Mutations in a minibinder against Halomonas FliT

The helical site on the flagellar protein FliT from Halomonas posed a mixed chemical problem. Its leucines and valines lay among arginines, glutamates and other polar residues, so a binder had to cover nonpolar surface without cutting polar groups off from water or a hydrogen-bonding partner. All structures and changes in binding described here came from computation, not experiment.

Target sequence: MTADAPSPQDVVAGYEALLLQTRRMLEATDRQEWETLVSYESDYVLQTRRLRRLDETVPLTDAHRRRKAELIEHILENNLRVRDRLVVRRDELGELIGTTRRQRNLSRAYGVQPVSTAHLHTPTSDDTSHT

Starting sequence of the 84-residue minibinder: MDIKKLIKIFNFATAELWLEYLEYVKDNPKRSSGKMEKSSIDFLKLFFKEMSNDPELLKDVKKVEKIKERFEKILEKFRKKKKK

Each trial mutated the best binder so far, called the reference, and was compared with it. The starting design was the first reference.

Trial 1. Lysine in place of Ile3 and isoleucine in place of Leu6 weakened the modelled interaction. At the start of the binder's first helix, Ile3 had rested against target Arg89, Arg90 and Leu93, and Leu6 against target Val38 and Glu41. The binder shifted, leaving both new side chains on Val38 alone. A lysine may have been unwelcome beside two arginines, although the effects of the two mutations were not separated.

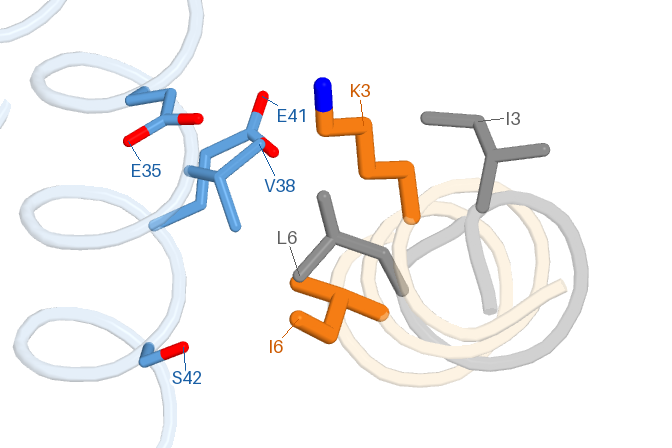
Lysine in place of Ile3 and isoleucine in place of Leu6 near target Val38 and Glu41, with the old binder overlaid on the new pose (old side chains gray, new ones orange, target residues blue). The close-ups each come from a single predicted structure, whose polar contacts are dashed; only those that persist from model to model count as bonds in the text.

Trial 2. With arginine in place of Glu16 and phenylalanine in place of Glu50, the modelled interaction became far weaker. These glutamates, on the first and second helices, had formed salt bridges with target Arg52 and Arg83, respectively. The mutant could not be placed reliably, so its contacts were unknown. Removing both acids and setting a positive charge opposite Arg52 was a plausible cause.

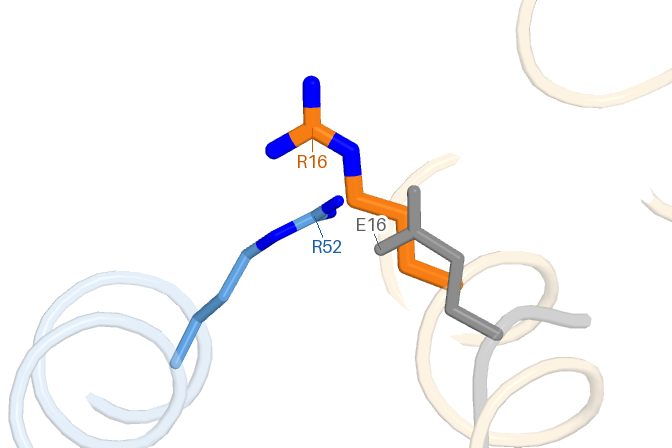
Arginine in place of Glu16, shown with target Arg52.

Trial 3. Arginine in place of Phe10 and isoleucine in place of Glu16 gave a weaker modelled interaction. Phe10, on the first helix, had nestled among target Met25, Glu41, Tyr44, Asn79, Val82, Arg83 and Leu86. The arginine formed a salt bridge with Glu41 and hydrogen bonds with Asn79, but lost Met25, Tyr44 and Leu86. Ile16 still touched target Arg52 without pairing with its charge. The new polar bonds apparently did not repay the combined losses.

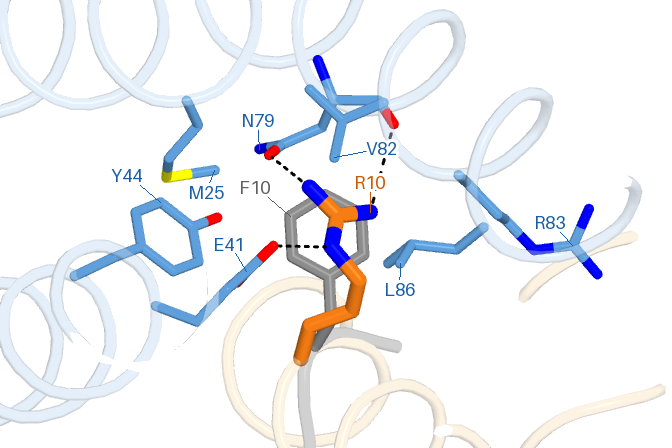
Arginine in place of Phe10 among target Met25, Glu41, Tyr44, Asn79 and Leu86.

Trial 4. Valine in place of Ile7, together with serine in place of Asp27, weakened the modelled interaction. Ile7 had reached from the first helix to target Leu86, Val87 and Arg90, whereas the shorter valine only grazed Leu86. Position 27 had no lasting contact in either form. Lost nonpolar packing at position 7 seemed the likelier cause, and binder Phe10 also drew away from target Tyr44.

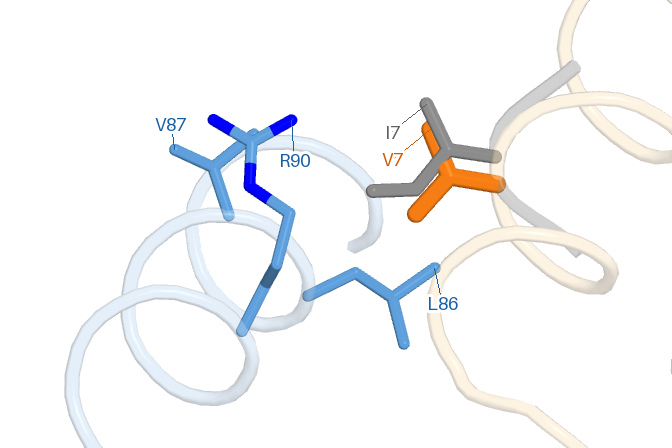
Valine in place of Ile7 beside target Leu86, Val87 and Arg90.

Trial 5. Isoleucine in place of Phe10 and valine in place of Asn53 left the modelled interaction weaker. Of the pocket that had surrounded the ring, Ile10 retained only target Asn79 and Arg83. Position 53, on the second helix, had no steady partner before or after. Together with trial 3, this suggested that the pocket favored the size and shape of an aromatic ring, and that hydrophobicity alone was insufficient.

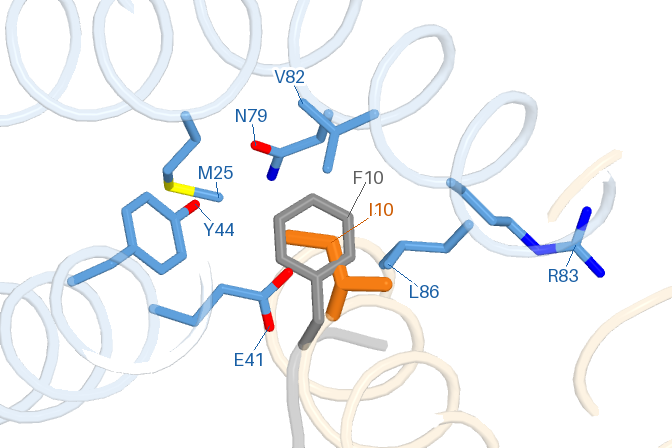
Isoleucine in place of Phe10, with target Met25, Tyr44, Asn79, Val82 and Arg83.

Trial 6. Valine in place of Ile3 and asparagine in place of Leu17 made the modelled interaction far weaker. No dependable arrangement of the complex emerged. Leu17, midway along the first helix, had lightly brushed target Tyr15, Leu18, Tyr44, Ile72, Ile75, Leu76 and Asn79. An amide would probably be costly to bury in such nonpolar surroundings, but shortening Ile3 could also have contributed.

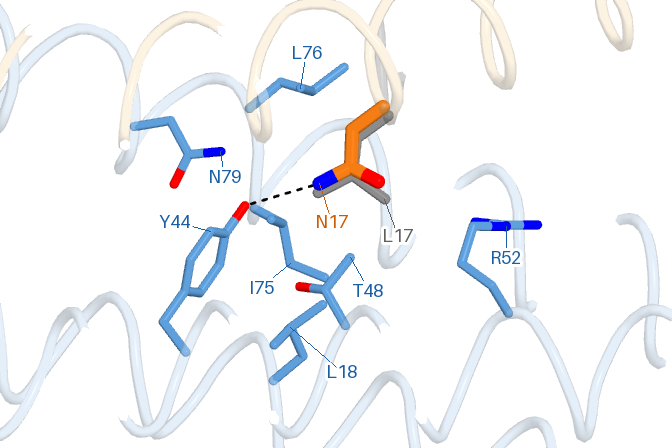
Asparagine in place of Leu17, shown with target Leu18, Tyr44, Ile75 and Leu76.

Trial 7. With arginine in place of Ile9 and asparagine in place of Thr14, the modelled interaction became stronger. On the first helix, Ile9 had only skimmed target Glu41 and Val45. Arg9 formed a salt bridge with Glu41, hydrogen-bonded to target Ser42 and lay against Val45, a fit for its charged tip and nonpolar stem. Asn14 kept the threonine's hydrogen bond to target Asn79 and added one to target Tyr44. Elsewhere, binder Tyr21 gained a hydrogen bond to target Glu73. Either mutation could have supplied the gain, and both entered the new reference.

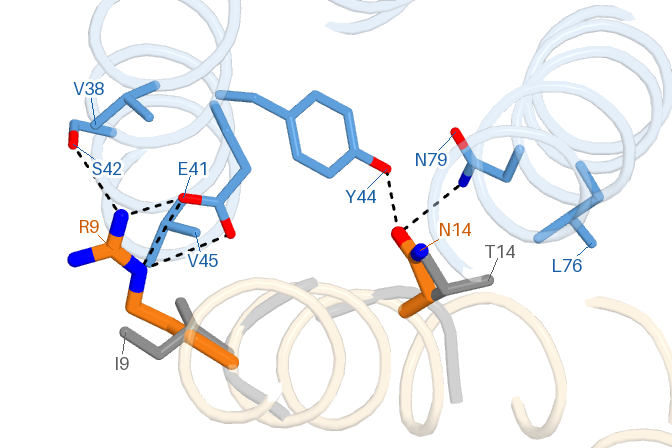
Arginine in place of Ile9 and asparagine in place of Thr14, with target Glu41, Ser42, Tyr44, Val45 and Asn79.

Trial 8. Phenylalanine in place of Leu6 and valine in place of Tyr24 weakened the modelled interaction. Phe6 added target Leu37 and Leu86 to the leucine's contacts, but binder Arg9, Phe10 and Tyr21 lost hydrogen bonds. Farther along the first helix, Tyr24 had covered target Arg65, Arg66 and Ala69, while valine reached only Ala69. The bulkier Phe6 may have disturbed its neighbors, or the smaller Val24 may have surrendered too much surface.

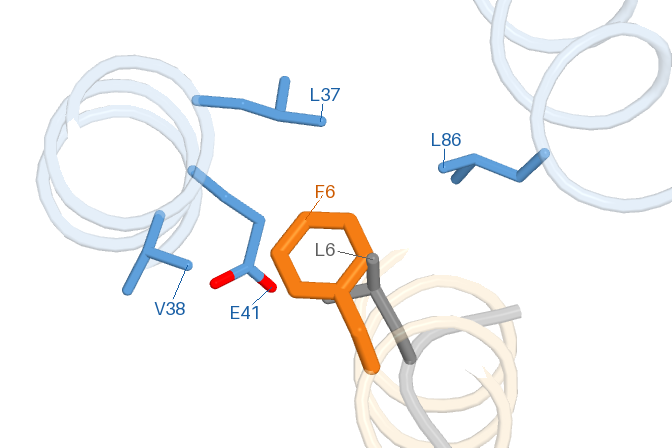
Phenylalanine in place of Leu6 near target Leu37, Val38, Glu41 and Leu86.

Trial 9. Threonine in place of Ala13 and phenylalanine in place of Leu46 strengthened the modelled interaction. Thr13, on the first helix, settled against target Tyr44, Val45 and Thr48, which alanine had scarcely reached. On the second helix, Phe46 turned a glancing contact with target Arg83 into firm packing. Both larger side chains appeared to fill spare room, though their shares of the gain were unknown. Both were carried forward in the reference.

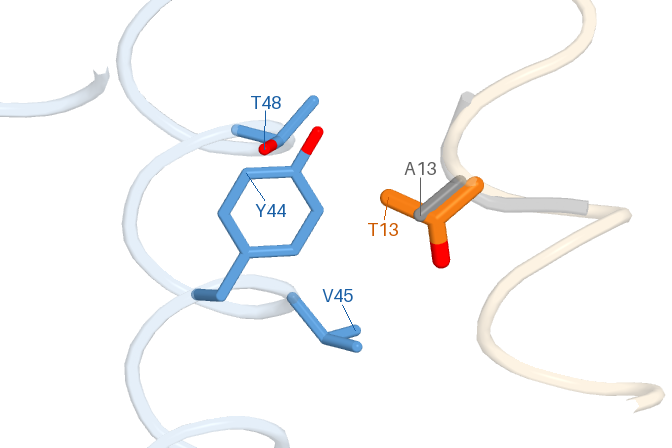
Threonine in place of Ala13 beside target Tyr44, Val45 and Thr48.

Trial 10. Isoleucine in place of both Met36 and Ser39 produced a weaker modelled interaction. Met36, on the second helix, had spanned target Glu73, Leu76 and Glu77, and Ile36 lost Leu76. Ile39 sat more closely on target Leu80 than serine had. Flexible methionine may have fitted this surface better than branched isoleucine, but a cost at position 39 could not be excluded.

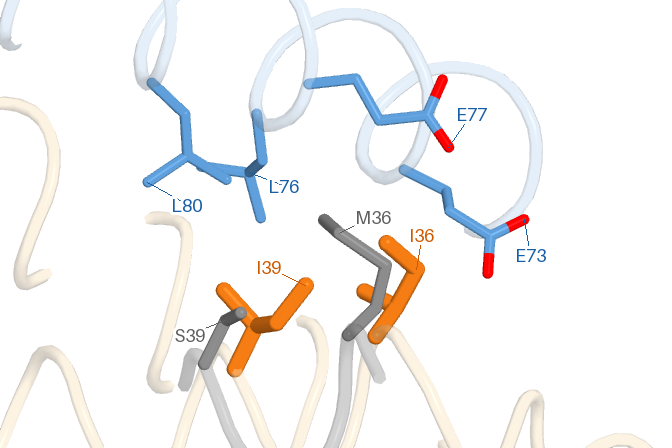
Isoleucine in place of Met36 and Ser39, with target Glu73, Leu76, Glu77 and Leu80.

Trial 11. With glutamine in place of Glu16 and arginine in place of Ser33, the modelled interaction got weaker. Gln16 stayed against target Arg52 but exchanged the salt bridge for a hydrogen bond. Position 33, in a binder loop, hardly met target Glu73 in either form. Because glutamine is close to glutamate in shape, the missing charge was the likely explanation.

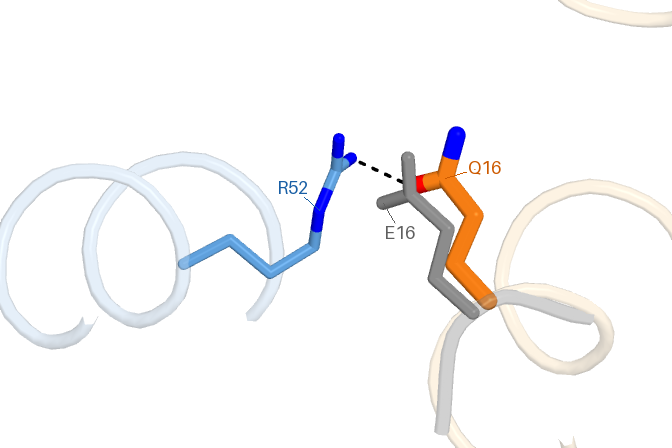
Glutamine in place of Glu16 opposite target Arg52.

Trial 12. Glutamate in place of Lys4 and isoleucine in place of Met36 weakened the modelled interaction. Early in the first helix, Glu4 kept the lysine's contact with target Arg90 and added a salt bridge. Ile36 this time retained all of methionine's partners, including target Leu76. The contacts did not explain the result.

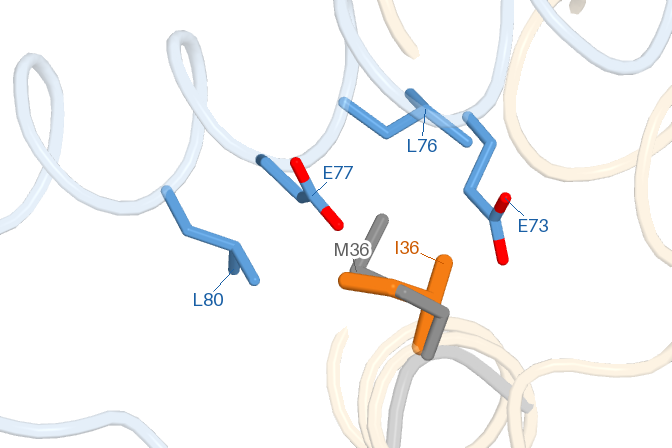
Isoleucine in place of Met36 near target Glu73, Leu76 and Glu77, with the old binder overlaid on the new pose.

Trial 13. Threonine in place of Asn11 and glycine in place of Trp18 led to a weaker modelled interaction. Trp18 had covered target Leu76 and Leu80, whereas glycine made only faint contact with Leu76. Thr11 lost a marginal contact with target Arg83, and binder Tyr21 parted from target Glu73. Removing the large ring probably uncovered nonpolar surface, and glycine may also have loosened the first helix.

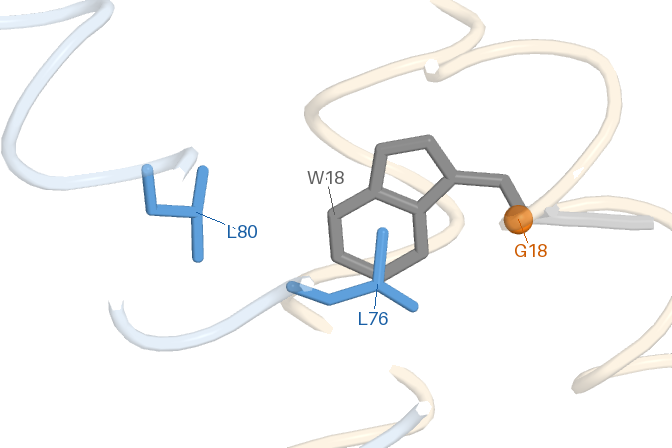
Glycine in place of Trp18 beside target Leu76 and Leu80.

Trial 14. Alanine in place of Leu6 and asparagine in place of Tyr21 made the modelled interaction weaker. Ala6 kept target Val38 but lost Glu41 and Leu86. Asn21 touched target Ile72 and Leu76 but lacked the tyrosine's packing and hydrogen bond with Glu73. The binder also shifted, perhaps because smaller side chains supported the first helix less well at both points.

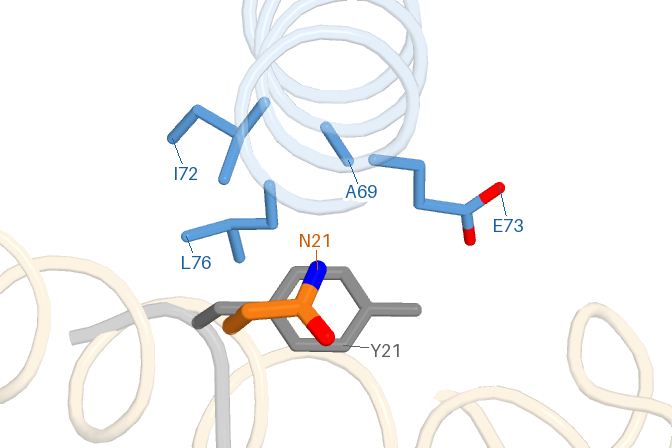
Asparagine in place of Tyr21 near target Ile72, Glu73 and Leu76, with the old binder overlaid on the new pose.

Trial 15. Threonine in place of Asn11 and arginine in place of Ser33 left the modelled interaction essentially unchanged. Their faint contacts with target Arg83 and Glu73, respectively, disappeared, while binder Ser32 gained a hydrogen bond to Glu73 and binder Lys35 a salt bridge with target Glu77. The reference was retained. Tolerance of this pair suggested that the losses in trials 11 and 13 arose mainly at binder positions 16 and 18.

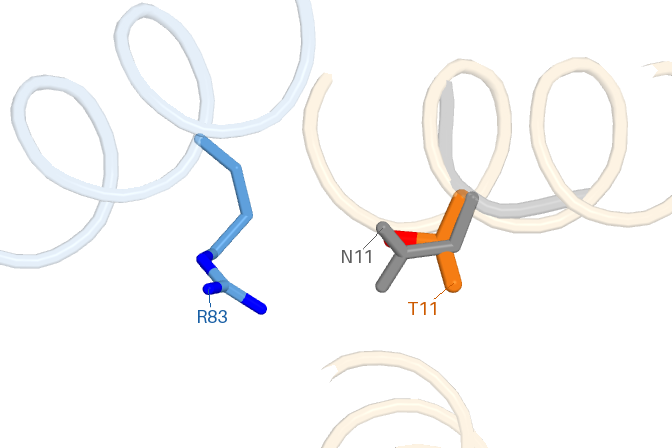
Threonine in place of Asn11, shown with target Arg83.

Trial 16. With glutamine in place of Glu16 and isoleucine in place of Met36, the modelled interaction became far weaker. Gln16 lost the salt bridge and nearly all contact with target Arg52, while Ile36 held target Leu76 and Glu77 but not Glu73. Each mutation had appeared in weaker designs before, and their costs may have accumulated here.

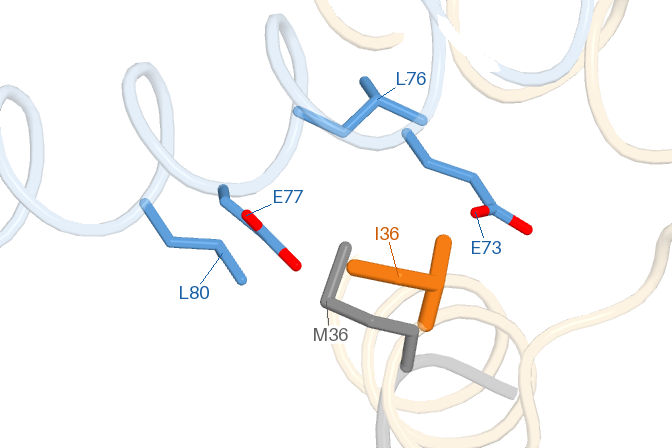
Isoleucine in place of Met36, with target Glu73, Leu76, Glu77 and Leu80.

The best design was the reference established in trial 9, which carried Arg9, Thr13, Asn14 and Phe46. Its modelled interaction was far stronger than that of the starting design, and its interface was predicted with confidence.

Final sequence: MDIKKLIKRFNFTNAELWLEYLEYVKDNPKRSSGKMEKSSIDFLKFFFKEMSNDPELLKDVKKVEKIKERFEKILEKFRKKKKK

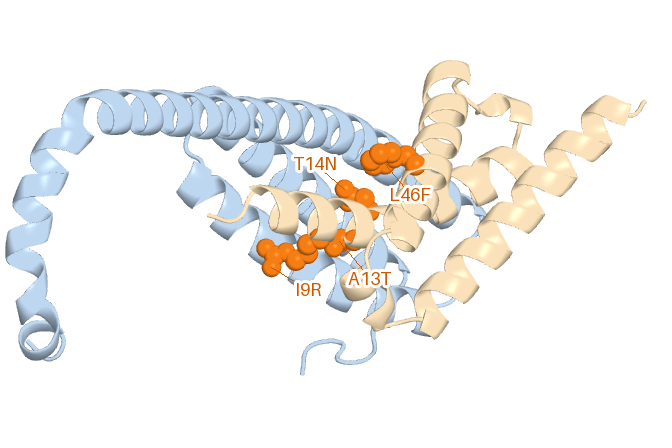
The final complex, with the target pale blue, the binder pale orange and the side chains that differ from the start as orange spheres.

Overall, the predictions favored a binder helix with well-fitted nonpolar side chains. Ile3, Leu6 and Ile7 covered the target around Val38, Leu86 and Arg90, and aromatic Phe10 filled the pocket by target Met25, Tyr44 and Val82. Binder Leu17, Trp18, Tyr21 and the flexible Met36 gathered around target Leu76. The preferred polar groups were an acid at binder position 16 for target Arg52, arginine at 9 for target Glu41 and Ser42, and an amide at 14 for target Tyr44 and Asn79. Modest added bulk at positions 13 and 46 was favored as a pair.

The predictions disfavored replacing the Phe10 ring, removing the charge of Glu16, shrinking well-packed side chains, placing polar groups at binder positions 3 or 17, and putting isoleucine at 36. Because the mutations came in pairs, these preferences remained inferences. In the models, an added salt bridge did not guarantee a stronger interaction, and the gains came from pairs that built on lightly engaged positions while leaving the main anchors in place.